Mutating an antibody Fv against a DUF4345 protein

The target is a DUF4345 domain-containing protein from Verrucomicrobiota, possibly one domain of it: MKPTRLEKTARGLALGAGLLDFFTGLGLVFRPALMLRLMQVGPVGAEAEAYLRFTGVFVGLVGFSYLWGLAGGPARLRAVLELTAWFRLAVGCFSTWAVATGRLAPAWSSVPATDLLLAAAQAWLLGRGIFPDAH

The starting heavy chain (HC) and light chain (LC), each numbered sequentially: VH: QVQLVESGGGLVKPGGSLRLSCAASGFTFSKYTMNWVRQAPGKGLEWVGRIGRKVYGGTTDHAAPVKGRFAISRDDSENTLYLQMNSLKTEDTAVYYCTTGRDPFGGDIGDNRNVWGQGTMVTVSS VL: DIQMTQSPSSLSASVGDRVTITCRAGQSISYVLNWYQQKPGKAPKLLIYAADYLASGVPSRFSGSGSGTDFTLTISSLQREDFATYYCQQYNSLLSFGGGTKVEIK

Modelled complex:
């Protein structure tokens, strides 16, 4: 009936991560140059910018999925947290490898830092048994 | 001290060959795409070609007037860029500069180096 | 290969004048454009990168603006040492330079 403290924390995380990625996605679609400047990443060419806009659609959809999960109740939110934790782990590992090998400049480190932190927080909360399965 | 120094210029007859070197110091050479740019006496700047970072395959591109005649290479262990010029023509007479290029993934905004050498003169005449 | 059209090809101005040089790309280059100053017998010197960032050690009277296809270099108050030729240069896809603008001080 009343949510646990951990379930309130998970909803807060979902709202924060959802809004962050939704607006990051919008920024990448509509203002990619500004978003790169905010990340302290130098200029990219028009071709790469087009791929950043395309990437922004996916980032925005990930953000939207948290909001959709929050609106849909505990079972939906749990599924969203599980799926997005996998997305963030994958992106975090890839981007860590890219920065560590010099394929991406250190300025890109905000990506793995954010994704791995959120993946870890979501995994920990899910491991505590929030929003239990209906049997 | 961030620096690029070209060498190897000189006088050469049409049809001849010449190899230019560009020695880099004071920065991590392997992190940069590198370019050759030339300037004929009294004329504007003209791009000659580029070589990408080895981490991205080290691919080369050349301007149409020099394609098939010039070859660009780099040795990251010696921090040196090379331009091999073959089948030289009188219209290749110019000061040749090396300069740094952009990271295709943006790089650090505060590390946006644009380094130019002093240039080396290549004269192609009979 | 992206065509860069720079105008004017030359201009004359007095010390203290506001000078504007324009550069048009044949296709969008986002903001991936440099401005250079070159004095006779010297290598080009970077003034502006990424369309509007002032390079280190460059006086604040220099500024850049624009994105996409149309770009502008502005010198707010021309000084005697600003006599030079100015080039725009795209670095979005390969490299290409504008034809240059020779600034002569009256």
């Amino acid at each position: 009936m009343k949510p646990t403290r951990l379930e309130k924390t998970a909803r807060g995380l979902a709202l924060g991560a959802g809004l962050l990625d939704f607006f990051t996605g919008l920024g990448l679609v509509f203002r990619p140059a500004l978003m790169l400047r905010l990340m302290q990443v130098g200029p990219v060419g028009a071709e790469a910018e087009a791929y950043l806009r395309f990437t922004g659609v996916f980032v925005g959809l990930v953000g939207f999925s948290y909001l959709w999960g929050l609106a849909g109740g505990p079972a939906r939110l749990r599924a969203v947290l599980e799926l997005t934790a996998w997305f963030r782990l994958a992106v975090g590992c890839f981007s860590t490898w890219a920065v560590a090998t010099g394929r991406l400049a250190p300025a890109w480190s905000s990506v793995p830092a954010t994704d791995l932190l959120l993946a870890a927080a979501q995994a920990w909360l899910l491991g505590r048994g929030i929003f239990p399965d209906a049997h | 001290q961030v620096q690029l120094v070209e060498s190897g210029g000189g006088l050469v007859k049409p049809g001849g060959s010449l190899r230019l070197s560009c020695a880099a110091s004071g920065f991590t050479f392997s992190k940069y795409t590198m370019n050759w740019v030339r300037q004929a006496p009294g004329k504007g700047l003209e791009w000659v070609g580029r070589i990408g970072r080895k981490v991205y395959g080290g691919t080369t591109d050349h301007a149409a007037p020099v394609k098939g005649r010039f070859a660009i290479s780099r040795d990251d262990s010696e921090n040196t860029l090379y331009l091999q010029m073959n089948s030289l023509k009188t219209e290749d007479t110019a000061v040749y500069y090396c300069t740094t290029g952009r990271d295709p993934f943006g790089g650090d905004i505060g590390d946006n180096r644009n380094v130019w050498g002093q240039g080396t003169m290549v004269t192609v005449s009979s | 290969d992206i065509q860069m059209t720079q105008s004017p090809s030359s201009l004359s101005a007095s010390v203290g004048d506001r000078v504007t040089i324009t550069c048009r790309a044949g296709q969008s280059i986002s903001y991936v454009l440099n401005w250079y100053q070159q004095k006779p017998g010297k290598a080009p010197k970077l003034l502006i990168y990424a369309a509007d960032y002032l390079a280190s050690g460059v006086p604040s009277r220099f500024s850049g603006s624009g994105s996409g296809t149309d770009f502008t270099l502005t010198i707010s108050s021309l000084q005697r040492e600003d006599f030079a030729t100015y080039y725009c240069q795209q670095y979005n896809s390969l490299l290409s330079f504008g034809g240059g603008t020779k600034v002569e001080i009256k």

Every structure and binding effect here is inferred by computation rather than observed.

1. Q: Would HC R53->D/LC D52->V be a predicted gain or loss for binding? A: A large loss, and the starting design remains the incumbent. HC R53 hydrogen-bonds to the backbone of target G102, and LC D52 forms a salt bridge with target R37. The mutant cannot be placed reliably, but aspartate cannot replace arginine as a donor and valine has no charge, so either mutation could be responsible.

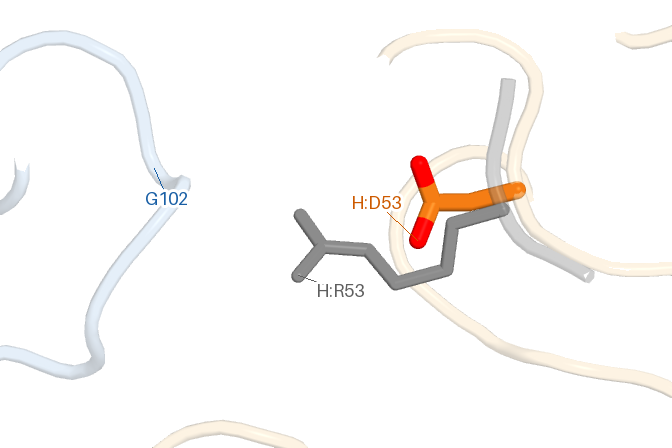
HC R53->D near target G102, with the mutant laid onto the earlier pose, the old side chain gray, the new one orange and target residues blue. Throughout, dashed lines are the polar contacts of just the one model drawn; a bond that most other predictions lack is treated as absent in the text.

2. Q: Is HC F105->L/LC S30->D likely to hurt the interaction? A: Yes, it is predicted to hurt badly, so neither is kept. In the incumbent, HC F105 rests against target L104 and LC S30 hydrogen-bonds to target E49. No dependable pose emerges for the mutant. An aspartate beside E49 would plausibly be repelled, though the smaller leucine may also matter.

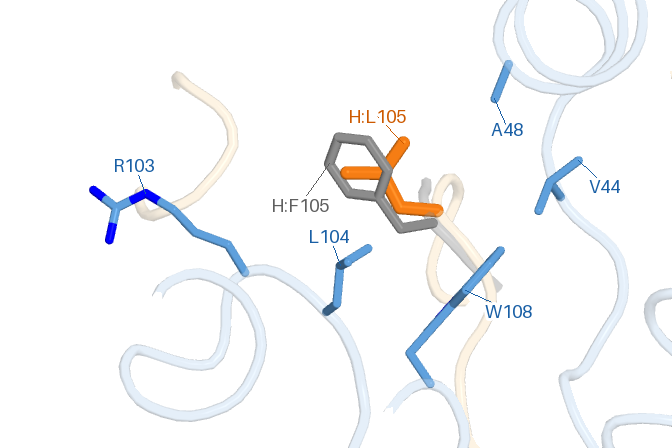
HC F105->L with target V44, A48, R103, L104 and W108.

3. Q: How does LC S28->D/LC Y31->E affect modelled recognition of the target? A: Recognition improves, and this mutant becomes the incumbent. LC Y31 lay against target A33 and P43; the glutamate keeps the P43 contact and forms a salt bridge with target R37. LC D28 only grazes target A46. Backbone hydrogen bonds appear from HC P104, HC G106 and LC S30 to target G45, W108 and V44 respectively, while HC F105 loses its hold. The benefit may lie in this broader resettling.

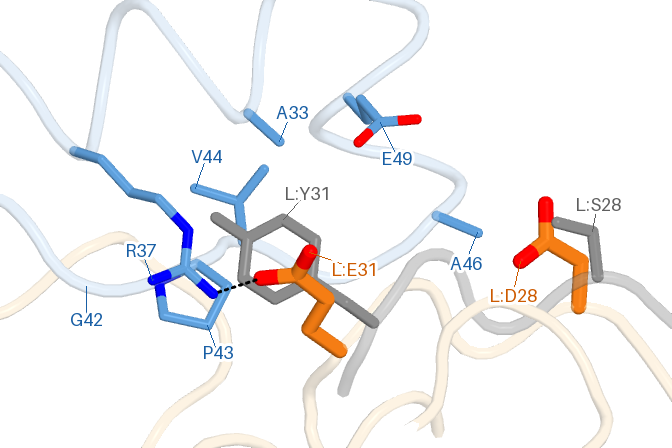
LC Y31->E/LC S28->D with target A33, R37, G42, P43, V44, A46 and E49.

4. Q: Does HC D108->W/LC D28->V give better predicted affinity than the incumbent has? A: No, poorer affinity, and both are dropped. HC D108 hydrogen-bonds to the backbone of target A107, whereas tryptophan only leans on target P106 and A107. LC S30 also loses its bond to target V44. LC position 28 stays marginal, which suggests that extra bulk at HC 108 is a poor trade for the hydrogen bond.

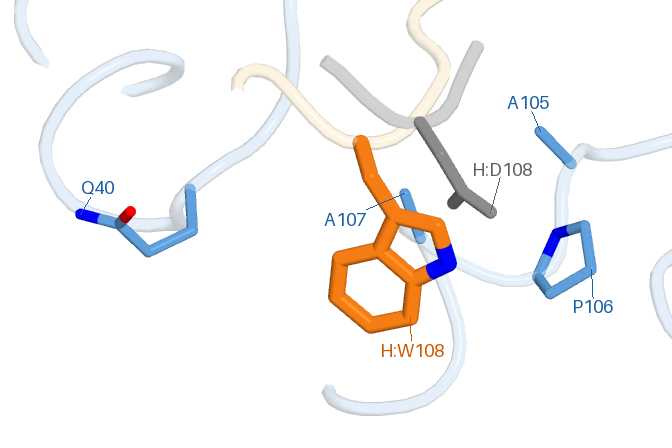
HC D108->W with target Q40, A105, P106 and A107.

5. Q: Is HC G107->S/LC D28->K/LC A50->V tolerated without loss of predicted affinity? A: No, much affinity is lost, and the incumbent stands. HC G107 bonds backbone to backbone with target G42, and LC A50 sits against target P43. Larger side chains might crowd this close approach, but with no trustworthy pose and a simultaneous charge reversal at LC 28, the cause is unresolved.

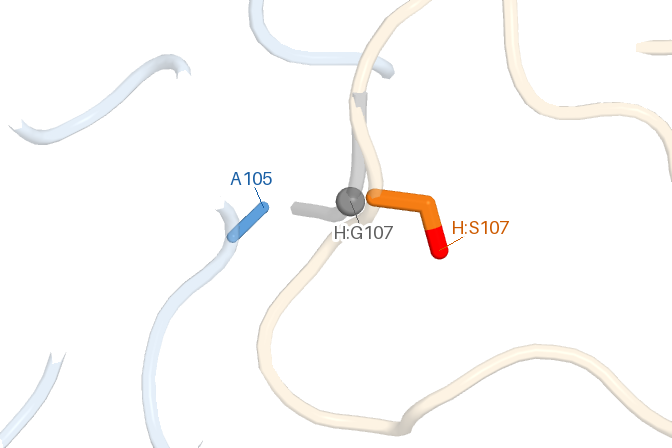
HC G107->S beside target A105.

6. Q: Determine whether computed binding rises after HC P104->Y/HC I109->P. A: No, it falls sharply, and neither is retained. Proline at HC 109 touches target Q40, V41 and G42 but lacks isoleucine's backbone bond to Q40, as might be expected of a residue with no amide hydrogen. HC Y104 meets target A105 instead of bonding to target G45, and HC D108 releases target A107. The added surface contact apparently cannot repay these losses.

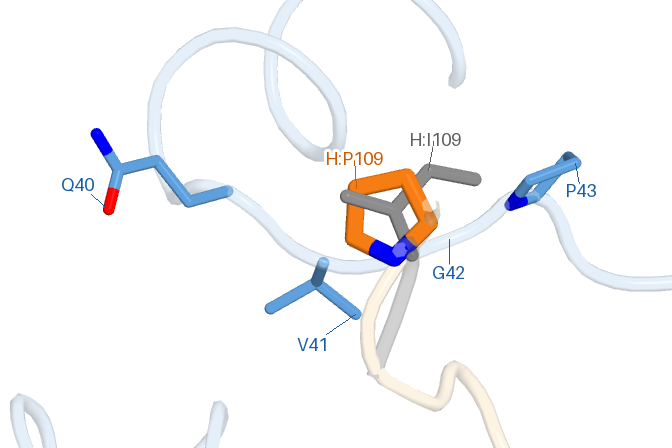
HC I109->P with target Q40, V41, G42 and P43.

7. Q: Would HC V55->F/LC E31->D be a gain or a loss for predicted binding? A: A large loss, leaving the incumbent in place. HC V55 lies against target R103, and LC E31 reaches target R37 and P43. The mutant's position is too uncertain to read contacts from. Phenylalanine may be too bulky, or aspartate too short despite keeping the charge.

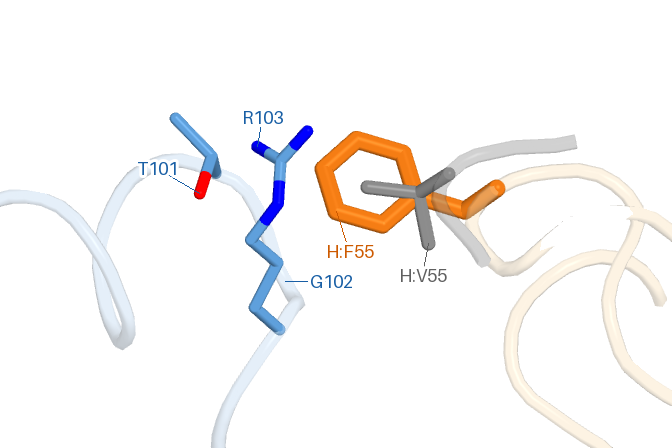
HC V55->F with target T101, G102 and R103.

8. Q: Is HC D108->E/LC E31->D/LC N92->T expected to hurt the interaction? A: Yes, severely in the prediction, and all are discarded. The incumbent's HC D108 and LC N92 bond to the backbones of target A107 and A46. Each mutation looks conservative but alters a polar group's reach, and the mutant finds no convincing pose. LC E31->D recurs from mutant 7, making it a suspect, though it is never tested alone.

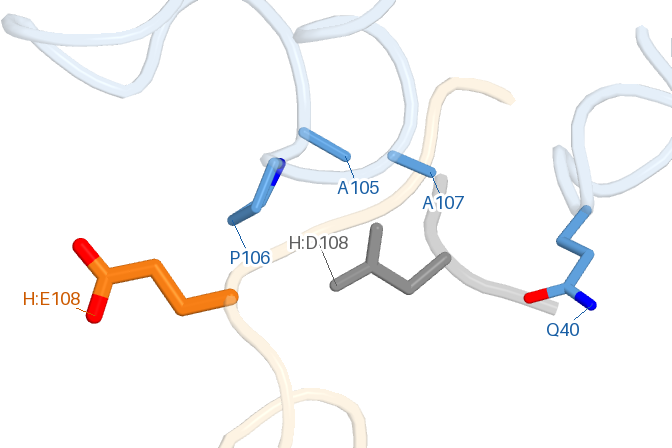
HC D108->E with target Q40, A105, P106 and A107, the mutant laid onto the earlier pose.

9. Q: What does HC Y56->F/HC P104->S do to predicted recognition? A: Recognition looks essentially the same, and the incumbent is retained. HC F56 still rests on target R103 but lacks the hydroxyl that bonded to its backbone. HC S104 preserves proline's backbone bond to target G45. Unless the two effects cancel, neither the hydroxyl nor the proline ring seems essential here.

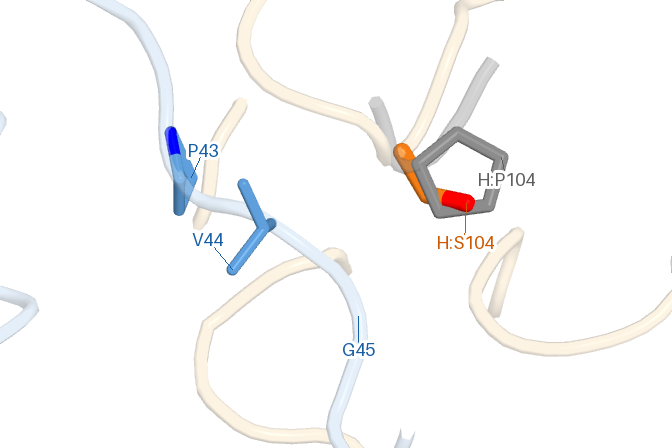
HC P104->S with target P43, V44 and G45.

10. Q: Does HC G106->N/HC G107->L give better computed affinity than the incumbent has? A: No, poorer affinity, so the glycines stay. Their backbones bond to target W108 and G42 respectively. The replacements lose those bonds and merely brush the target around A105, while the bonds from HC P104 to target G45 and LC S30 to target V44 also vanish. Glycine's small size and flexibility probably let CDR-H3 lie close to the target.

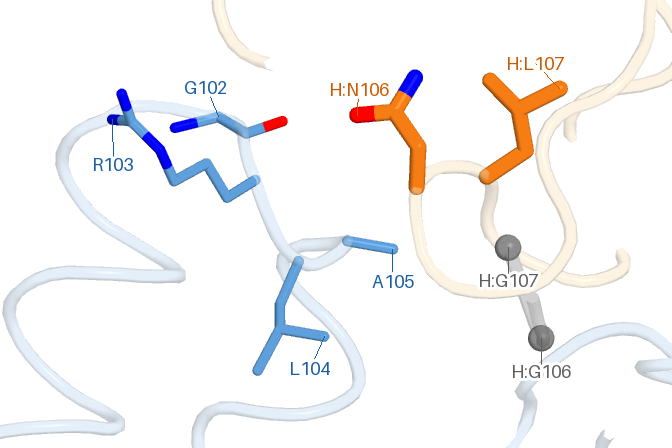
HC G106->N/HC G107->L with target G102, R103, L104 and A105, the old binder laid onto the new pose.

11. Q: Is HC F105->Q/HC I109->L/LC S30->T tolerated without loss of modelled affinity? A: Yes, and affinity even improves, giving a new incumbent. HC L109 keeps the backbone bond to target Q40 and adds contact with target V41. LC T30 keeps the bond to target V44 and nestles against target A46 and E49, replacing serine's hydrogen bond to E49. HC Q105 is as peripheral as phenylalanine was. A snugger fit may explain the gain, which comes even though LC E31 loses target R37 and sits near the like-charged E49.

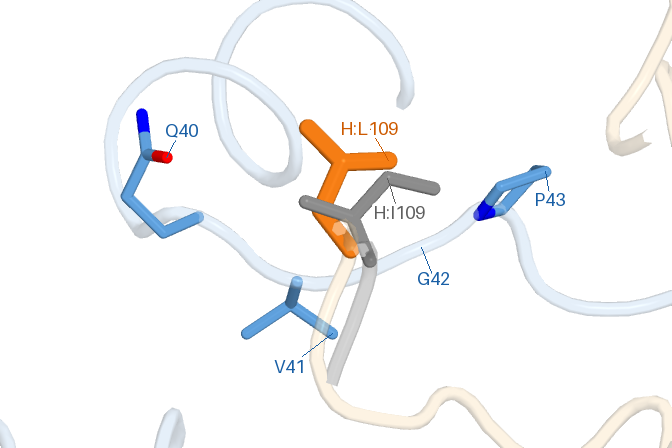
HC I109->L with target Q40, V41, G42 and P43.

12. Q: Determine whether predicted binding rises after HC P104->S/LC T30->S. A: No, it falls steeply, and neither is adopted. HC S104 keeps the backbone bond to target G45. LC S30 bonds to target E49 but gives up threonine's contacts with target V44 and A46. LC E31 regains target R37, which evidently is not enough. Since HC P104->S appeared harmless in mutant 9, suspicion falls on the missing threonine methyl, although the background differs.

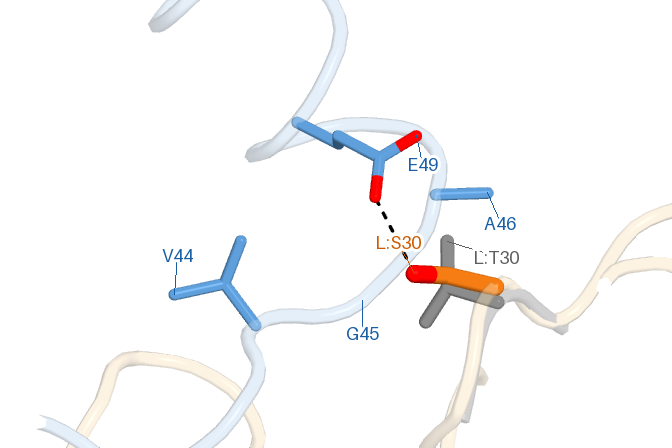
LC T30->S with target V44, G45, A46 and E49.

13. Q: Would HC P104->L/HC D108->N be a computed gain or loss for binding? A: A gain, and both enter the incumbent. HC N108 keeps the bond to target A107 with a neutral side chain of similar size. HC L104 makes no lasting contact, but HC Q105 takes over the bond to target G45 and settles against target V44, while HC G106 gains a backbone bond to target P43. CDR-H3 seems to seat better, though neither mutation can claim sole credit.

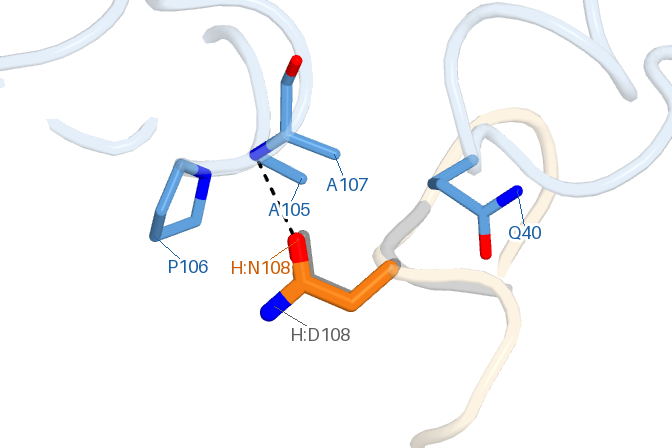
HC D108->N with target Q40, A105, P106 and A107.

14. Q: Is LC V32->P/LC D52->H likely to hurt the interaction? A: Yes, the predicted damage is large, and both are rejected. LC V32 covers target P43, V44 and G45, whereas proline just skims V44. Histidine at LC 52 loses the salt bridge to target R37 and offers nothing lasting instead. LC T30 also slips from target G45 and E49. Both the lost fit and the lost charge pairing could contribute.

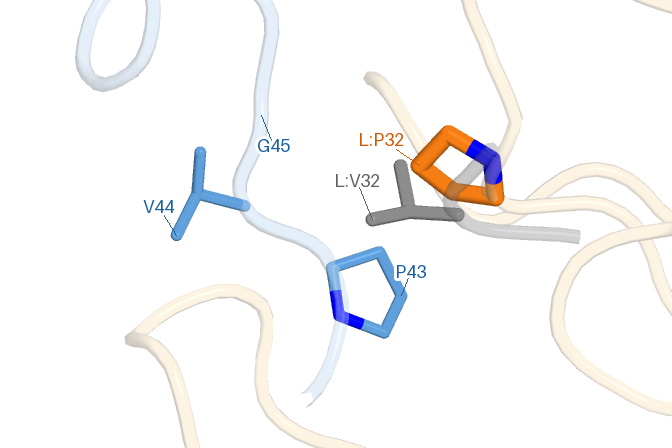
LC V32->P with target P43, V44 and G45.

15. Q: How does HC N108->Y/HC L109->Y affect predicted recognition? A: Recognition suffers greatly, and the incumbent holds. HC Y108 lies against target P106 without asparagine's bond to target A107. HC Y109 touches target Q40 but loses the backbone bond there and the contacts with target V41 and G42. Echoing mutant 4, aromatic bulk seems to displace hydrogen bonds.

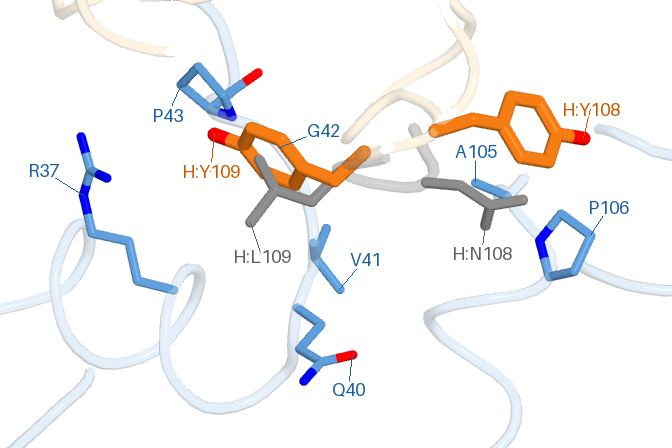
HC L109->Y/HC N108->Y with target R37, Q40, V41, G42, P43, A105 and P106.

The best design overall is mutant 13, carrying HC P104->L/F105->Q/D108->N/I109->L and LC S28->D/S30->T/Y31->E. It is predicted to bind far better than the start, with moderate confidence in its interface: VH: QVQLVESGGGLVKPGGSLRLSCAASGFTFSKYTMNWVRQAPGKGLEWVGRIGRKVYGGTTDHAAPVKGRFAISRDDSENTLYLQMNSLKTEDTAVYYCTTGRDLQGGNLGDNRNVWGQGTMVTVSS VL: DIQMTQSPSSLSASVGDRVTITCRAGQDITEVLNWYQQKPGKAPKLLIYAADYLASGVPSRFSGSGSGTDFTLTISSLQREDFATYYCQQYNSLLSFGGGTKVEIK

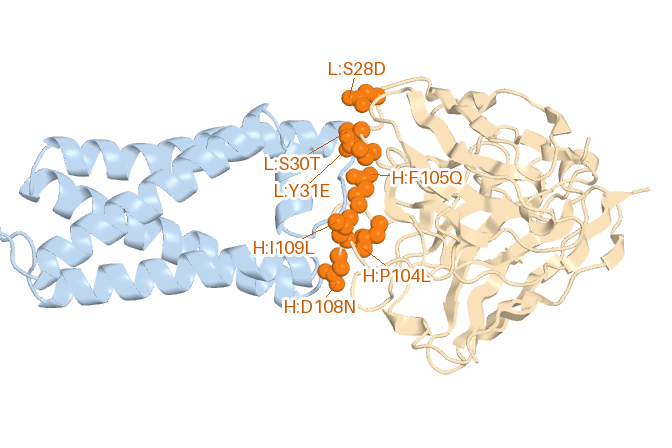
The whole final complex, target pale blue and binder pale orange, with side chains that differ from the start as orange spheres.

The predictions favor a binder that follows the backbone of the target's Q40 to G45 loop, although mutations always came in groups, so individual preferences are inferences. In CDR-H3 they favor glutamine at HC 105 bonding to target G45, glycines at HC 106 and 107, a short polar residue such as asparagine at HC 108 for target A107, and leucine at HC 109 against target Q40 to G42. On the light chain, they favor compact T30, V32 and A50 along target P43 to A46, N92 bonding to target A46, and D52 with Y53 holding target R37. LC E31 lies against target P43, but its salt bridge appears dispensable.

The predictions discourage aromatics at HC 108 and 109, proline at HC 109 or LC 32, enlarging the glycines, aspartate at LC 30 or 31, and removing the negative charge at LC 52.